# Substitutions in a minibinder against a bacterial acyltransferase

The target was bacterial acyl-[acyl-carrier-protein]--UDP-N-acetylglucosamine O-acyltransferase: MIDERAIIHPSAKIAEGVSIGPGTLIGADVEIDEGTWIGPYVVIQGPTKIGKNNKIFQFASVGDEPQDITYKGEPTRLEIGDNNIIREYCMISRGTVKGGGVTRIGNGNYLMAYAHIGHDCMIGNHTIMVNHAALSGHVTINDFATIGPYAAIHQFCHVGAYAFIARATYVSKDVLPYVMIAGHMTSACGINTVGLKRRGFSSATIDHLRRAYKIIFRKGLTVQQAVSELELMQHDCPEVLPMIDALNQSTRGIVR

The starting design was a 64-residue helical minibinder: GIIQKIYDAIKKYLEKKAKSKEEWEDKLDESIDLLEKAGISDDHLEVFQEDLSILQAERFPGEN

Structure prediction before any mutation:
Amino acid sequence: MIDERAIIHPSAKIAEGVSIGPGTLIGADVEIDEGTWIGPYVVIQGPTKIGKNNKIFQFASVGDEPQDITYKGEPTRLEIGDNNIIREYCMISRGTVKGGGVTRIGNGNYLMAYAHIGHDCMIGNHTIMVNHAALSGHVTINDFATIGPYAAIHQFCHVGAYAFIARATYVSKDVLPYVMIAGHMTSACGINTVGLKRRGFSSATIDHLRRAYKIIFRKGLTVQQAVSELELMQHDCPEVLPMIDALNQSTRGIVR
Amino acid sequence: GIIQKIYDAIKKYLEKKAKSKEEWEDKLDESIDLLEKAGISDDHLEVFQEDLSILQAERFPGEN
């Protein structure tokens, strides 16, 4: 049901089964796919594509210009997948040309009230961003990661899959998969054991990941040496592959 | 409540027994495993791990 008090640009492409509440503004070049629910007083600007069965709550600002003072009005995009929940007052910016032109959010994510998604962010699937979590530009959040309330992720950082960023933590380096991050002098604090258990990881796998953590953080190895040791265990624990990949790909160094 | 008493006991145990970041991590892992076996809910365990990791970081600040 599209409320008659919504203002929808003629170029918008709105699929069957989309609901739009009163006072919502849908700008030019916006596409919204089947079953997505949009509450009242939402502003969606384009170019933006929104997939199926999302819920976008009142006062969210979706797809506006990047908050980058070098942005000159270039035609950049926002892409949002399926089954996301975007709560009140979330701010999600389009990309910049220098960042590749797109901000991307995958599927099944829960963005709680006041979450901030900066330009050119790449958010995977099944992530949780708790109230007031803030991503600067060009941040990558991998699948199943949790960003705690009032946590902030510095520009260009990569947060690994299943990582947990504790409340009020400022992250200025890359975060390995599965790692718990906390403190005002931010550091790695072991692995996200409870989060892994909740997501079905076996005790045996969690024990292997604890060993991987110790190899990376306690043995005084170079990155290359740590990767070599992790490769020896991957036959018994393929779940270490994301850690190996993150170590090899890190450009900012990892949080320690 | 009983949950808060459990938290306070683990906190005191860690503060008294863990003399390094590494000991804190190991003892926290052991405590989480024991509490899970004792039937403490995942919701409470998540709060325990987060809170005690924050205390770990305050007590043993990193080099970053």
């Amino acid at each position: 049901m599209i409320d008659e008090r919504a203002i929808i640009h003629p170029s918008a492409k709105i699929a069957e089964g989309v609901s739009i509440g009163p006072g919502t503004l849908i700008g030019a070049d916006v596409e919204i796919d089947e079953g997505t629910w949009i509450g009242p007083y939402v502003v969606i600007q384009g170019p933006t594509k929104i997939g199926k069965n999302n819920k976008i709550f009142q006062f969210a600002s979706v797809g506006d210009e990047p908050q980058d003072i070098t942005y000159k009005g270039e035609p950049t995009r926002l892409e949002i997948g399926d089954n996301n929940i975007i709560r009140e007052y979330c701010m999600i910016s389009r990309g910049t040309v220098k960042g590749g032109g797109v901000t991307r959010i995958g599927n099944g994510n829960y963005l709680m009230a006041y979450a901030h998604i900066g330009h050119d962010c790449m958010i995977g699937n099944h992530t949780i961003m708790v109230n007031h979590a803030a991503l600067s530009g060009h941040v990558t959040i991998n699948d199943f990661a949790t960003i705690g309330p009032y946590a902030a992720i510095h520009q260009f950082c990569h947060v690994g899959a299943y990582a947990f960023i504790a409340r009020a933590t400022y992250v200025s380096k890359d975060v390995l998969p599965y790692v718990m991050i906390a403190g005002h002098m931010t550091s790695a604090c072991g692995i996200n054991t409870v989060g892994l258990k909740r997501r079905g990881f076996s005790s045996a796998t969690i024990d292997h990941l604890r060993r991987a953590y110790k190899i990376i953080f306690r043995k005084g190895l170079t990155v290359q040496q740590a990767v070599s040791e992790l490769e020896l265990m991957q036959h018994d624990c393929p779940e270490v592959l994301p850690m190996i990949d993150a170590l090899n790909q890190s450009t900012r160094g990892i949080v320690r | 409540g009983i949950i808060q008493k459990i938290y306070d006991a683990i906190k005191k145990y860690l503060e008294k027994k863990a003399k390094s970041k590494e000991e804190w991590e190991d003892k926290l892992d052991e405590s989480i495993d024991l509490l899970e076996k004792a039937g403490i809910s995942d919701d409470h365990l998540e709060v325990f791990q987060e809170d005690l990791s924050i205390l770990q970081a305050e007590r043993f600040p990193g080099e970053n």

The site on the target combined nonpolar residues, including Phe164, Ala166, Met180 and Val194, with the positively charged Arg167, Lys197, Arg198, Arg210, Lys214 and Arg218. All structures were computed, and each outcome is a prediction from a modelled interface, not a measurement.

## Step 1: Glu50 to Asp

Changing binder Glu50 to Asp, in helix 3, was predicted to be deleterious, so the starting design stayed. The substitution kept the charge but shortened the side chain. Neither design could be placed reliably on the target, leaving no contacts to explain the difference.

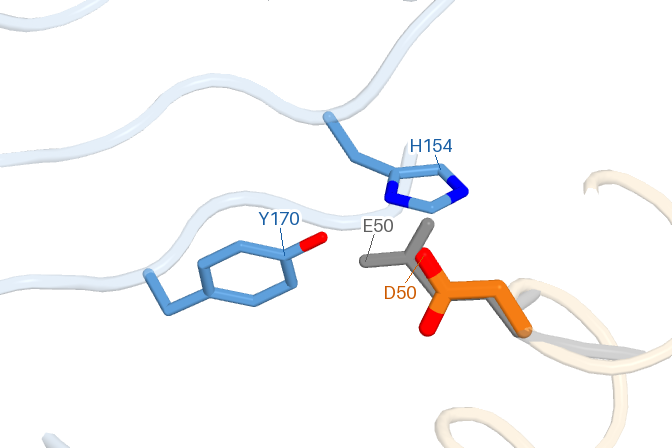
Glu50 (gray) to Asp (orange), with the old binder laid onto the new pose near target His154 and Tyr170 (blue). Here and below, any dashes link polar atoms that lie close in one sampled model; a bond that most other predictions lack is treated as absent in the text.

## Step 2: Asp42 to Phe

Asp42 to Phe, in helix 3, had a positive predicted effect and gave the best design so far. The binder now took up a defined position, with Phe42 against target Lys197 and Arg198 and its backbone hydrogen-bonded to Arg198. These basic residues have long hydrocarbon stems, which probably offered the ring a surface to rest on.

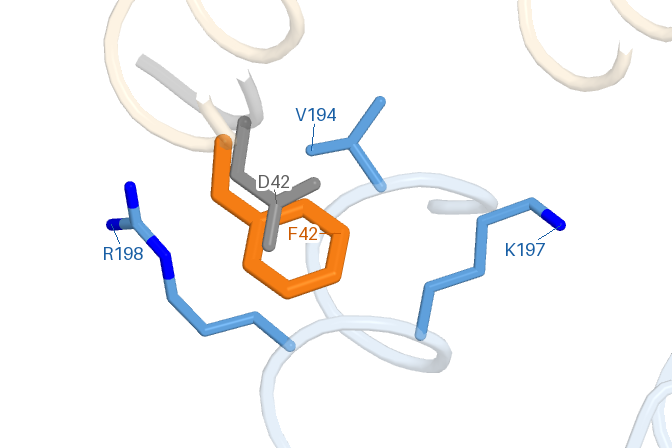
Asp42 to Phe beside target Val194, Lys197 and Arg198.

## Step 3: Glu46 to Leu and Gln49 to Leu

Predicted binding was weaker with Glu46 to Leu and Gln49 to Leu, and both were dropped. In helix 3, Glu46 had formed a salt bridge with target Arg198, while Gln49 had hydrogen-bonded to the target backbone at Ile191, Thr193 and Val194. Leucine's side chain can do neither, which may explain why the binder's placement became uncertain.

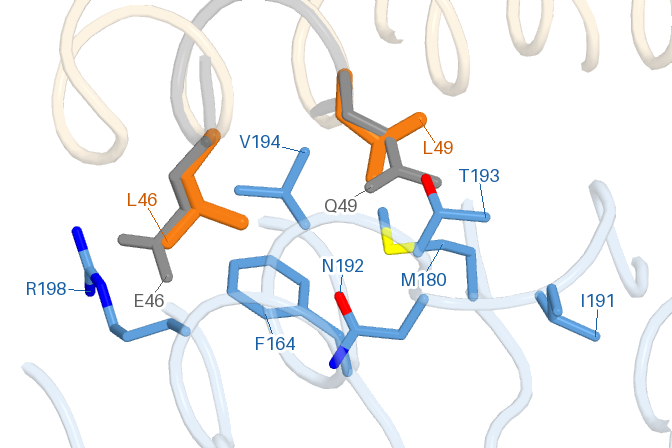
Glu46 to Leu and Gln49 to Leu near target Phe164, Ile191, Thr193, Val194 and Arg198.

## Step 4: Phe42 to Tyr and Ala57 to Lys

Phe42 to Tyr with Ala57 to Lys was predicted to be deleterious and was not kept. Tyrosine added a hydroxyl to the ring beside target Lys197 and Arg198. Lysine added length and charge where alanine had only grazed target Ala182, Gly183, Ser187 and Cys189. Either could have cost the binder its defined position.

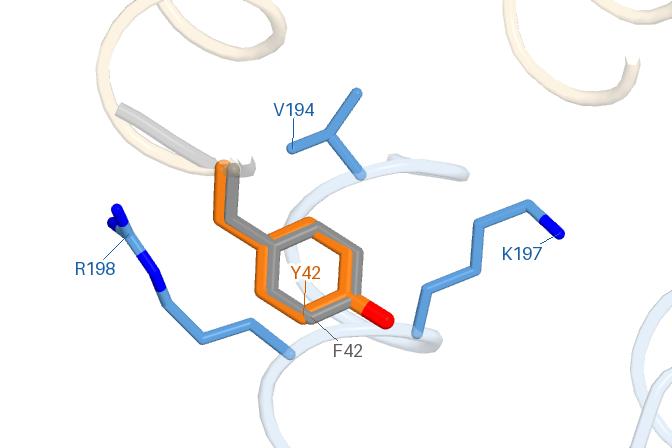
Phe42 to Tyr beside target Val194, Lys197 and Arg198.

## Step 5: Lys21 to Asn and Ile54 to Leu

Together, Lys21 to Asn and Ile54 to Leu were predicted to be neutral, and neither was adopted. In helix 2, Asn21 removed a positive charge near target Arg218 but lost a hydrogen bond to target Ser187. In helix 3, Leu54 still met target Ala166 and Arg167 and also reached Ala182. Gains and losses may have cancelled.

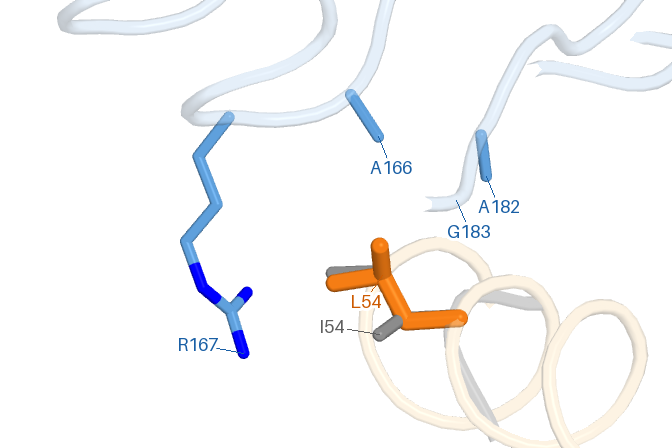
Ile54 to Leu near target Ala166, Arg167, Ala182 and Gly183.

## Step 6: Gln56 to Ser and Ala57 to Ile

The predicted effect of Gln56 to Ser with Ala57 to Ile was strongly negative, and the pair was discarded. No dependable binding arrangement remained. Serine shortened a side chain that had rested on target Cys189, while branched isoleucine may have crowded the surface that alanine had just skimmed.

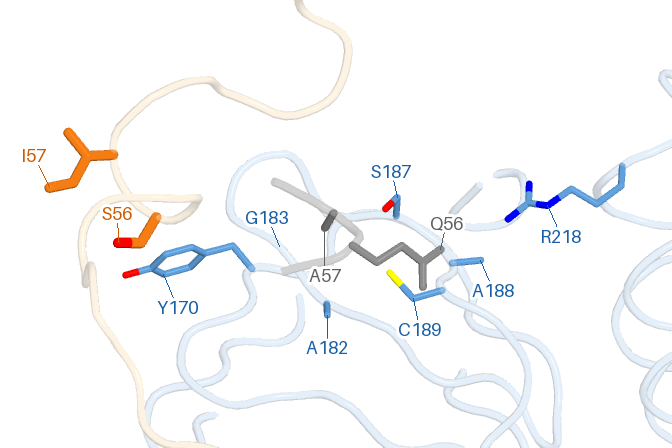
Gln56 to Ser and Ala57 to Ile, overlaid on the earlier pose near target Ala182, Gly183, Ser187 and Cys189.

## Step 7: Glu46 to Val

Glu46 to Val alone weakened predicted binding, so glutamate stayed. Valine kept the contact with target Phe164 and added one with Val194, but the salt bridge to target Arg198 disappeared, as did the backbone hydrogen bond from binder Phe42. Pairing with the arginine seemed to matter more than extra nonpolar contact.

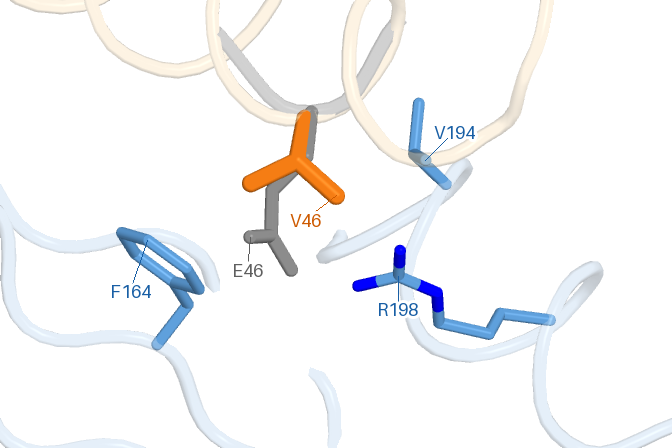
Glu46 to Val among target Phe164, Val194 and Arg198.

## Step 8: Glu36 to Lys and Leu45 to Val

Glu36 to Lys with Leu45 to Val was predicted to be highly deleterious and was rejected. Glu36, in helix 2, had formed a salt bridge with target Lys197, and Leu45 had leaned on target Val194. Charge repulsion, valine's shorter reach or both could explain why the binder no longer docked convincingly.

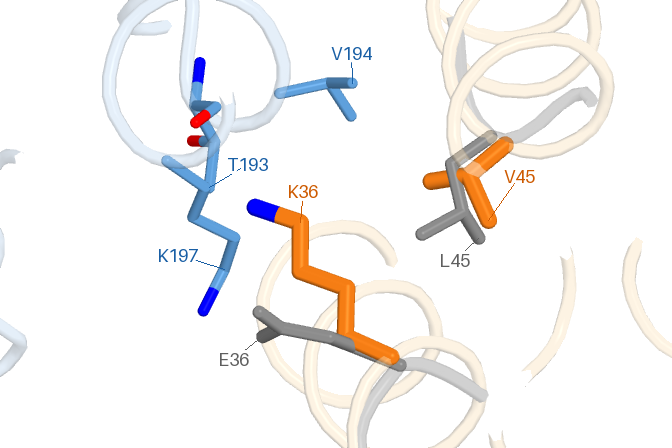
Glu36 to Lys and Leu45 to Val, overlaid on the earlier pose near target Thr193, Val194 and Lys197.

## Step 9: Glu22 to Asp

Predicted binding was essentially unchanged by Glu22 to Asp, in helix 2, and the best design so far stood. The shorter acid kept the salt bridge with target Lys214 but no longer lay against that residue or Arg218, suggesting that the charge was enough in this setting.

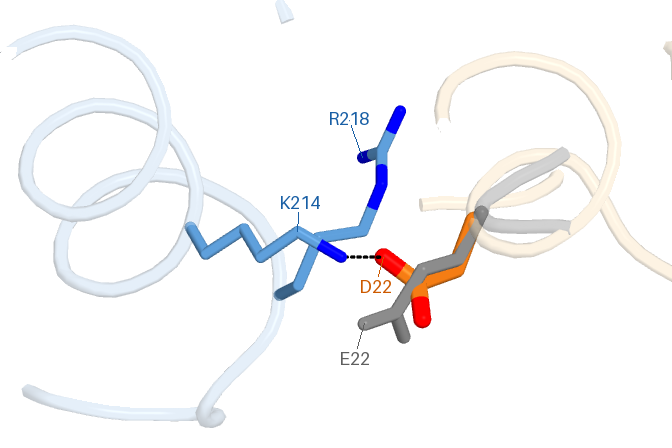
Glu22 to Asp beside target Lys214 and Arg218.

## Step 10: Glu58 to Asp

Glu58 to Asp made predicted binding much weaker and was dropped. Glu58 had made no consistent contact with the target, so contacts did not explain why the binder's placement became unreliable. Aspartate's lower helix propensity is one possible contributor, in this sequence at least.

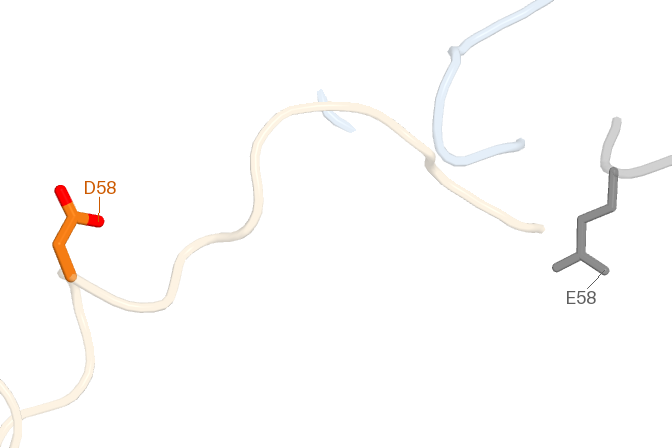
Glu58 to Asp, overlaid on the earlier pose, with no target residue near enough to draw.

## Step 11: Glu36 to Asp and Asp51 to Asn

Predicted binding was much stronger with Glu36 to Asp and Asp51 to Asn, and both were carried forward. Asp36 preserved the salt bridge with target Lys197, while Asn51 replaced a salt bridge to target Arg167 with a hydrogen bond.

Elsewhere, binder Asp26 and Asp33 gained salt bridges to target Arg218 and Arg210, respectively, and Gln49 gained a hydrogen bond to target Asn192. Binder Lys21 lost its bond to target Ser187 but also moved clear of Arg218's like charge. The benefit may have come from this broader resettling, and neither substitution could be credited alone.

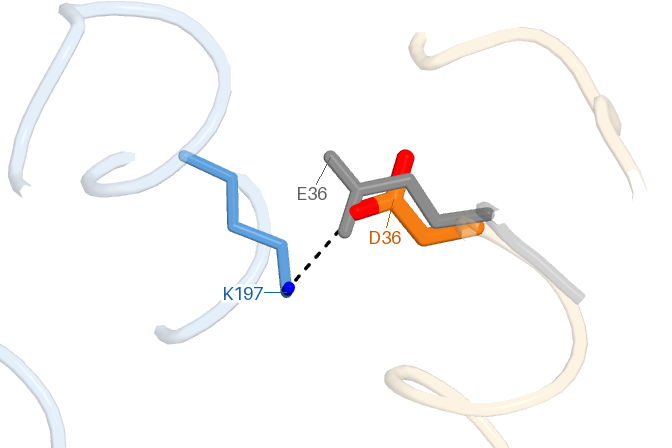
Glu36 to Asp beside target Lys197.

## Step 12: Glu22 to Arg and Ile54 to Leu

Glu22 to Arg with Ile54 to Leu had a large negative predicted effect and was not kept. Arg22 hydrogen-bonded to the backbone of target Arg218 but brought two positive charges together, while Leu54 again reached target Ala182. Binder Glu46 lost its salt bridge to target Arg198, and Gln49 its bond to target Asn192. Since Leu54 had been part of a neutral pair earlier, the charge reversal was the likelier cause.

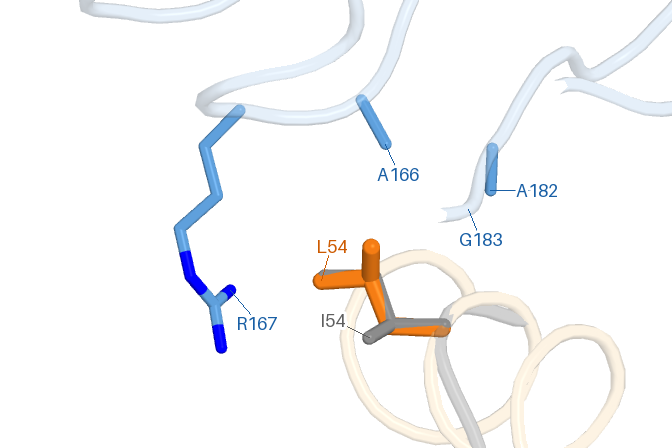
Ile54 to Leu beside target Ala166, Arg167, Ala182 and Gly183.

## Step 13: Glu46 to Thr and Glu50 to Lys

Glu46 to Thr with Glu50 to Lys was predicted to be deleterious, so both glutamates remained. Thr46 offered target Arg198 a hydrogen bond in place of a salt bridge. Lys50 still touched target Phe164 but lost the contact with Ala166, the salt bridge to Arg167 and the hydrogen bond to its backbone. New contacts elsewhere, including a backbone bond from binder Gly62 to target Met185, apparently did not compensate.

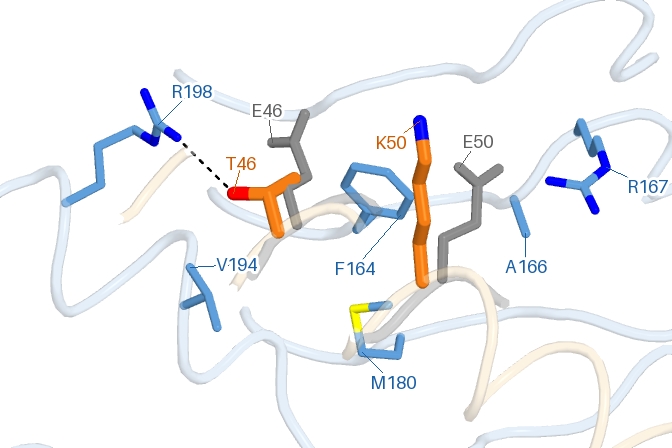
Glu46 to Thr and Glu50 to Lys near target Phe164, Ala166, Arg167 and Arg198.

## Step 14: Ile10 to Val and Glu22 to Asp

Ile10 to Val with Glu22 to Asp was predicted to be beneficial and became the best design so far. Position 10, in helix 1, had no lasting target contact before or after. Asp22 exchanged contact with target Arg218 for a salt bridge to Lys214, while the bridges gained in step 11 disappeared. Asp22 alone had been neutral earlier, so Val10 or the altered background may have contributed.

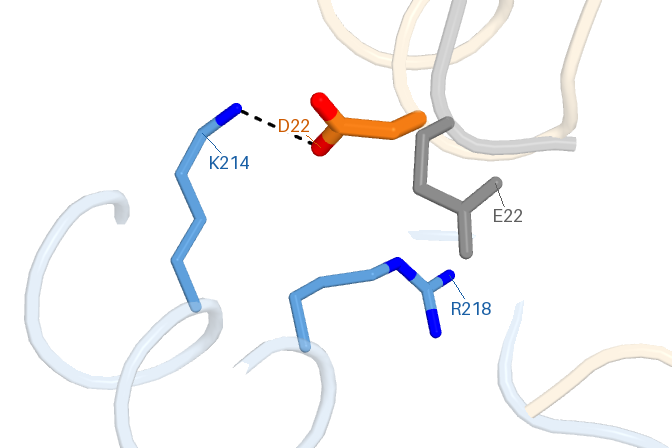
Glu22 to Asp near target Lys214 and Arg218.

## Step 15: Asp22 to Glu and Gln49 to Met

Asp22 to Glu with Gln49 to Met gave much weaker predicted binding and was rejected. Glu22 gave up target Lys214 for Arg218, and the salt bridges lost in step 14 returned. Met49 lay against target Asn192, Thr193 and Val194 but made none of glutamine's hydrogen bonds to them. Losing that amide probably mattered, although the pair did not isolate it.

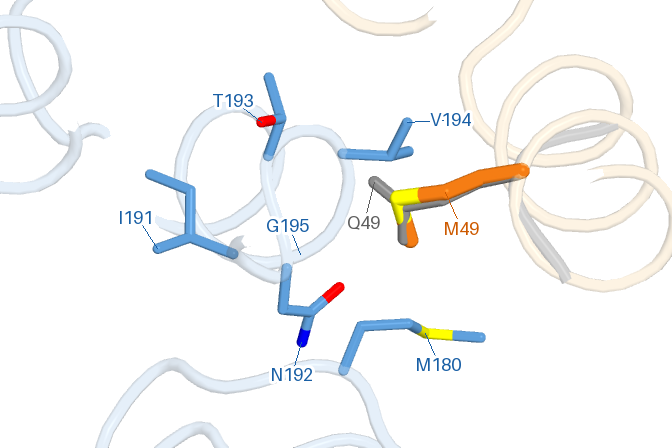
Gln49 to Met among target Met180, Asn192, Thr193 and Val194.

## Step 16: Gln56 to Asn and Glu58 to Asp

The predicted effect of Gln56 to Asn with Glu58 to Asp was positive, and both were kept. Asn56 only brushed target Cys189, where glutamine had rested, and Asp58 just reached target His184. Farther away, binder Lys21 regained its bond to target Ser187, Asp22 added a salt bridge to target Arg218, and Ser53 met target Met180, while Glu25 lost target Tyr213. These indirect shifts may explain the gain. Asp58 alone had been predicted to be highly deleterious in step 10, so its effect seemed to depend on the surrounding sequence.

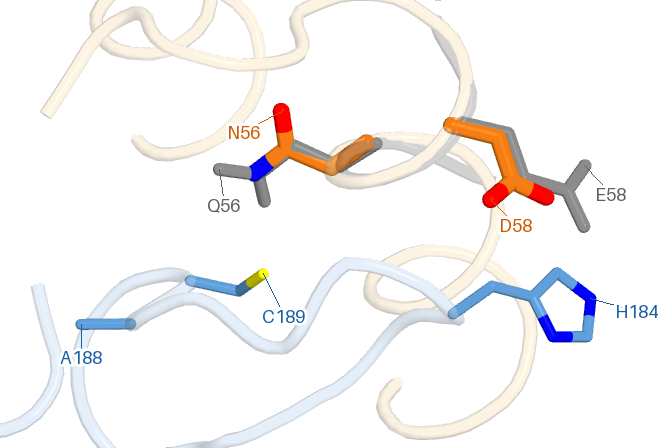
Gln56 to Asn and Glu58 to Asp near target His184, Ala188 and Cys189.

## The resulting design

The best design overall came from step 16: GIIQKIYDAVKKYLEKKAKSKDEWEDKLDESIDLLDKAGISFDHLEVFQENLSILNADRFPGEN

It carried Ile10 to Val, Glu22 to Asp, Glu36 to Asp, Asp42 to Phe, Asp51 to Asn, Gln56 to Asn and Glu58 to Asp. Its interface was modelled with confidence, and predicted binding was much stronger than at the start.

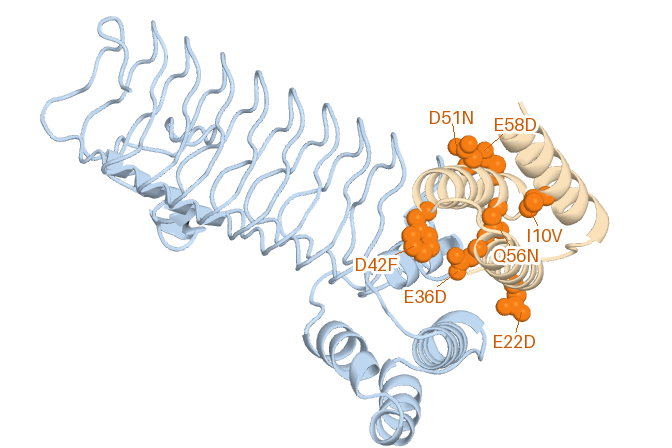
The final complex, with the target pale blue, the binder pale orange and the substituted side chains as orange spheres.

## What this target wants from a binder

The predictions favored an acidic face on binder helix 2, with positions 22, 25, 26, 29, 33 and 36 facing target Lys197, Arg210, Lys214 and Arg218. Only 22 and 36 were varied, and both ended as aspartate.

On helix 3, they favored phenylalanine at 42 against target Lys197 and Arg198, the only predicted gain traced to a single substitution. They also favored glutamates at 46 and 50 for target Arg198 and Arg167, and glutamine at 49 for hydrogen bonds to the target's Asn192 to Val194 stretch. Leu45 and Ile54 supplied nonpolar contact, and neutral Asn51 sufficed beside target Arg167.

The predictions disfavored removing the acid at 46. Although the evidence came only from paired substitutions, they also argued against positive charge at 22, 36 or 50, a nonpolar side chain at 49, and bulk at 57.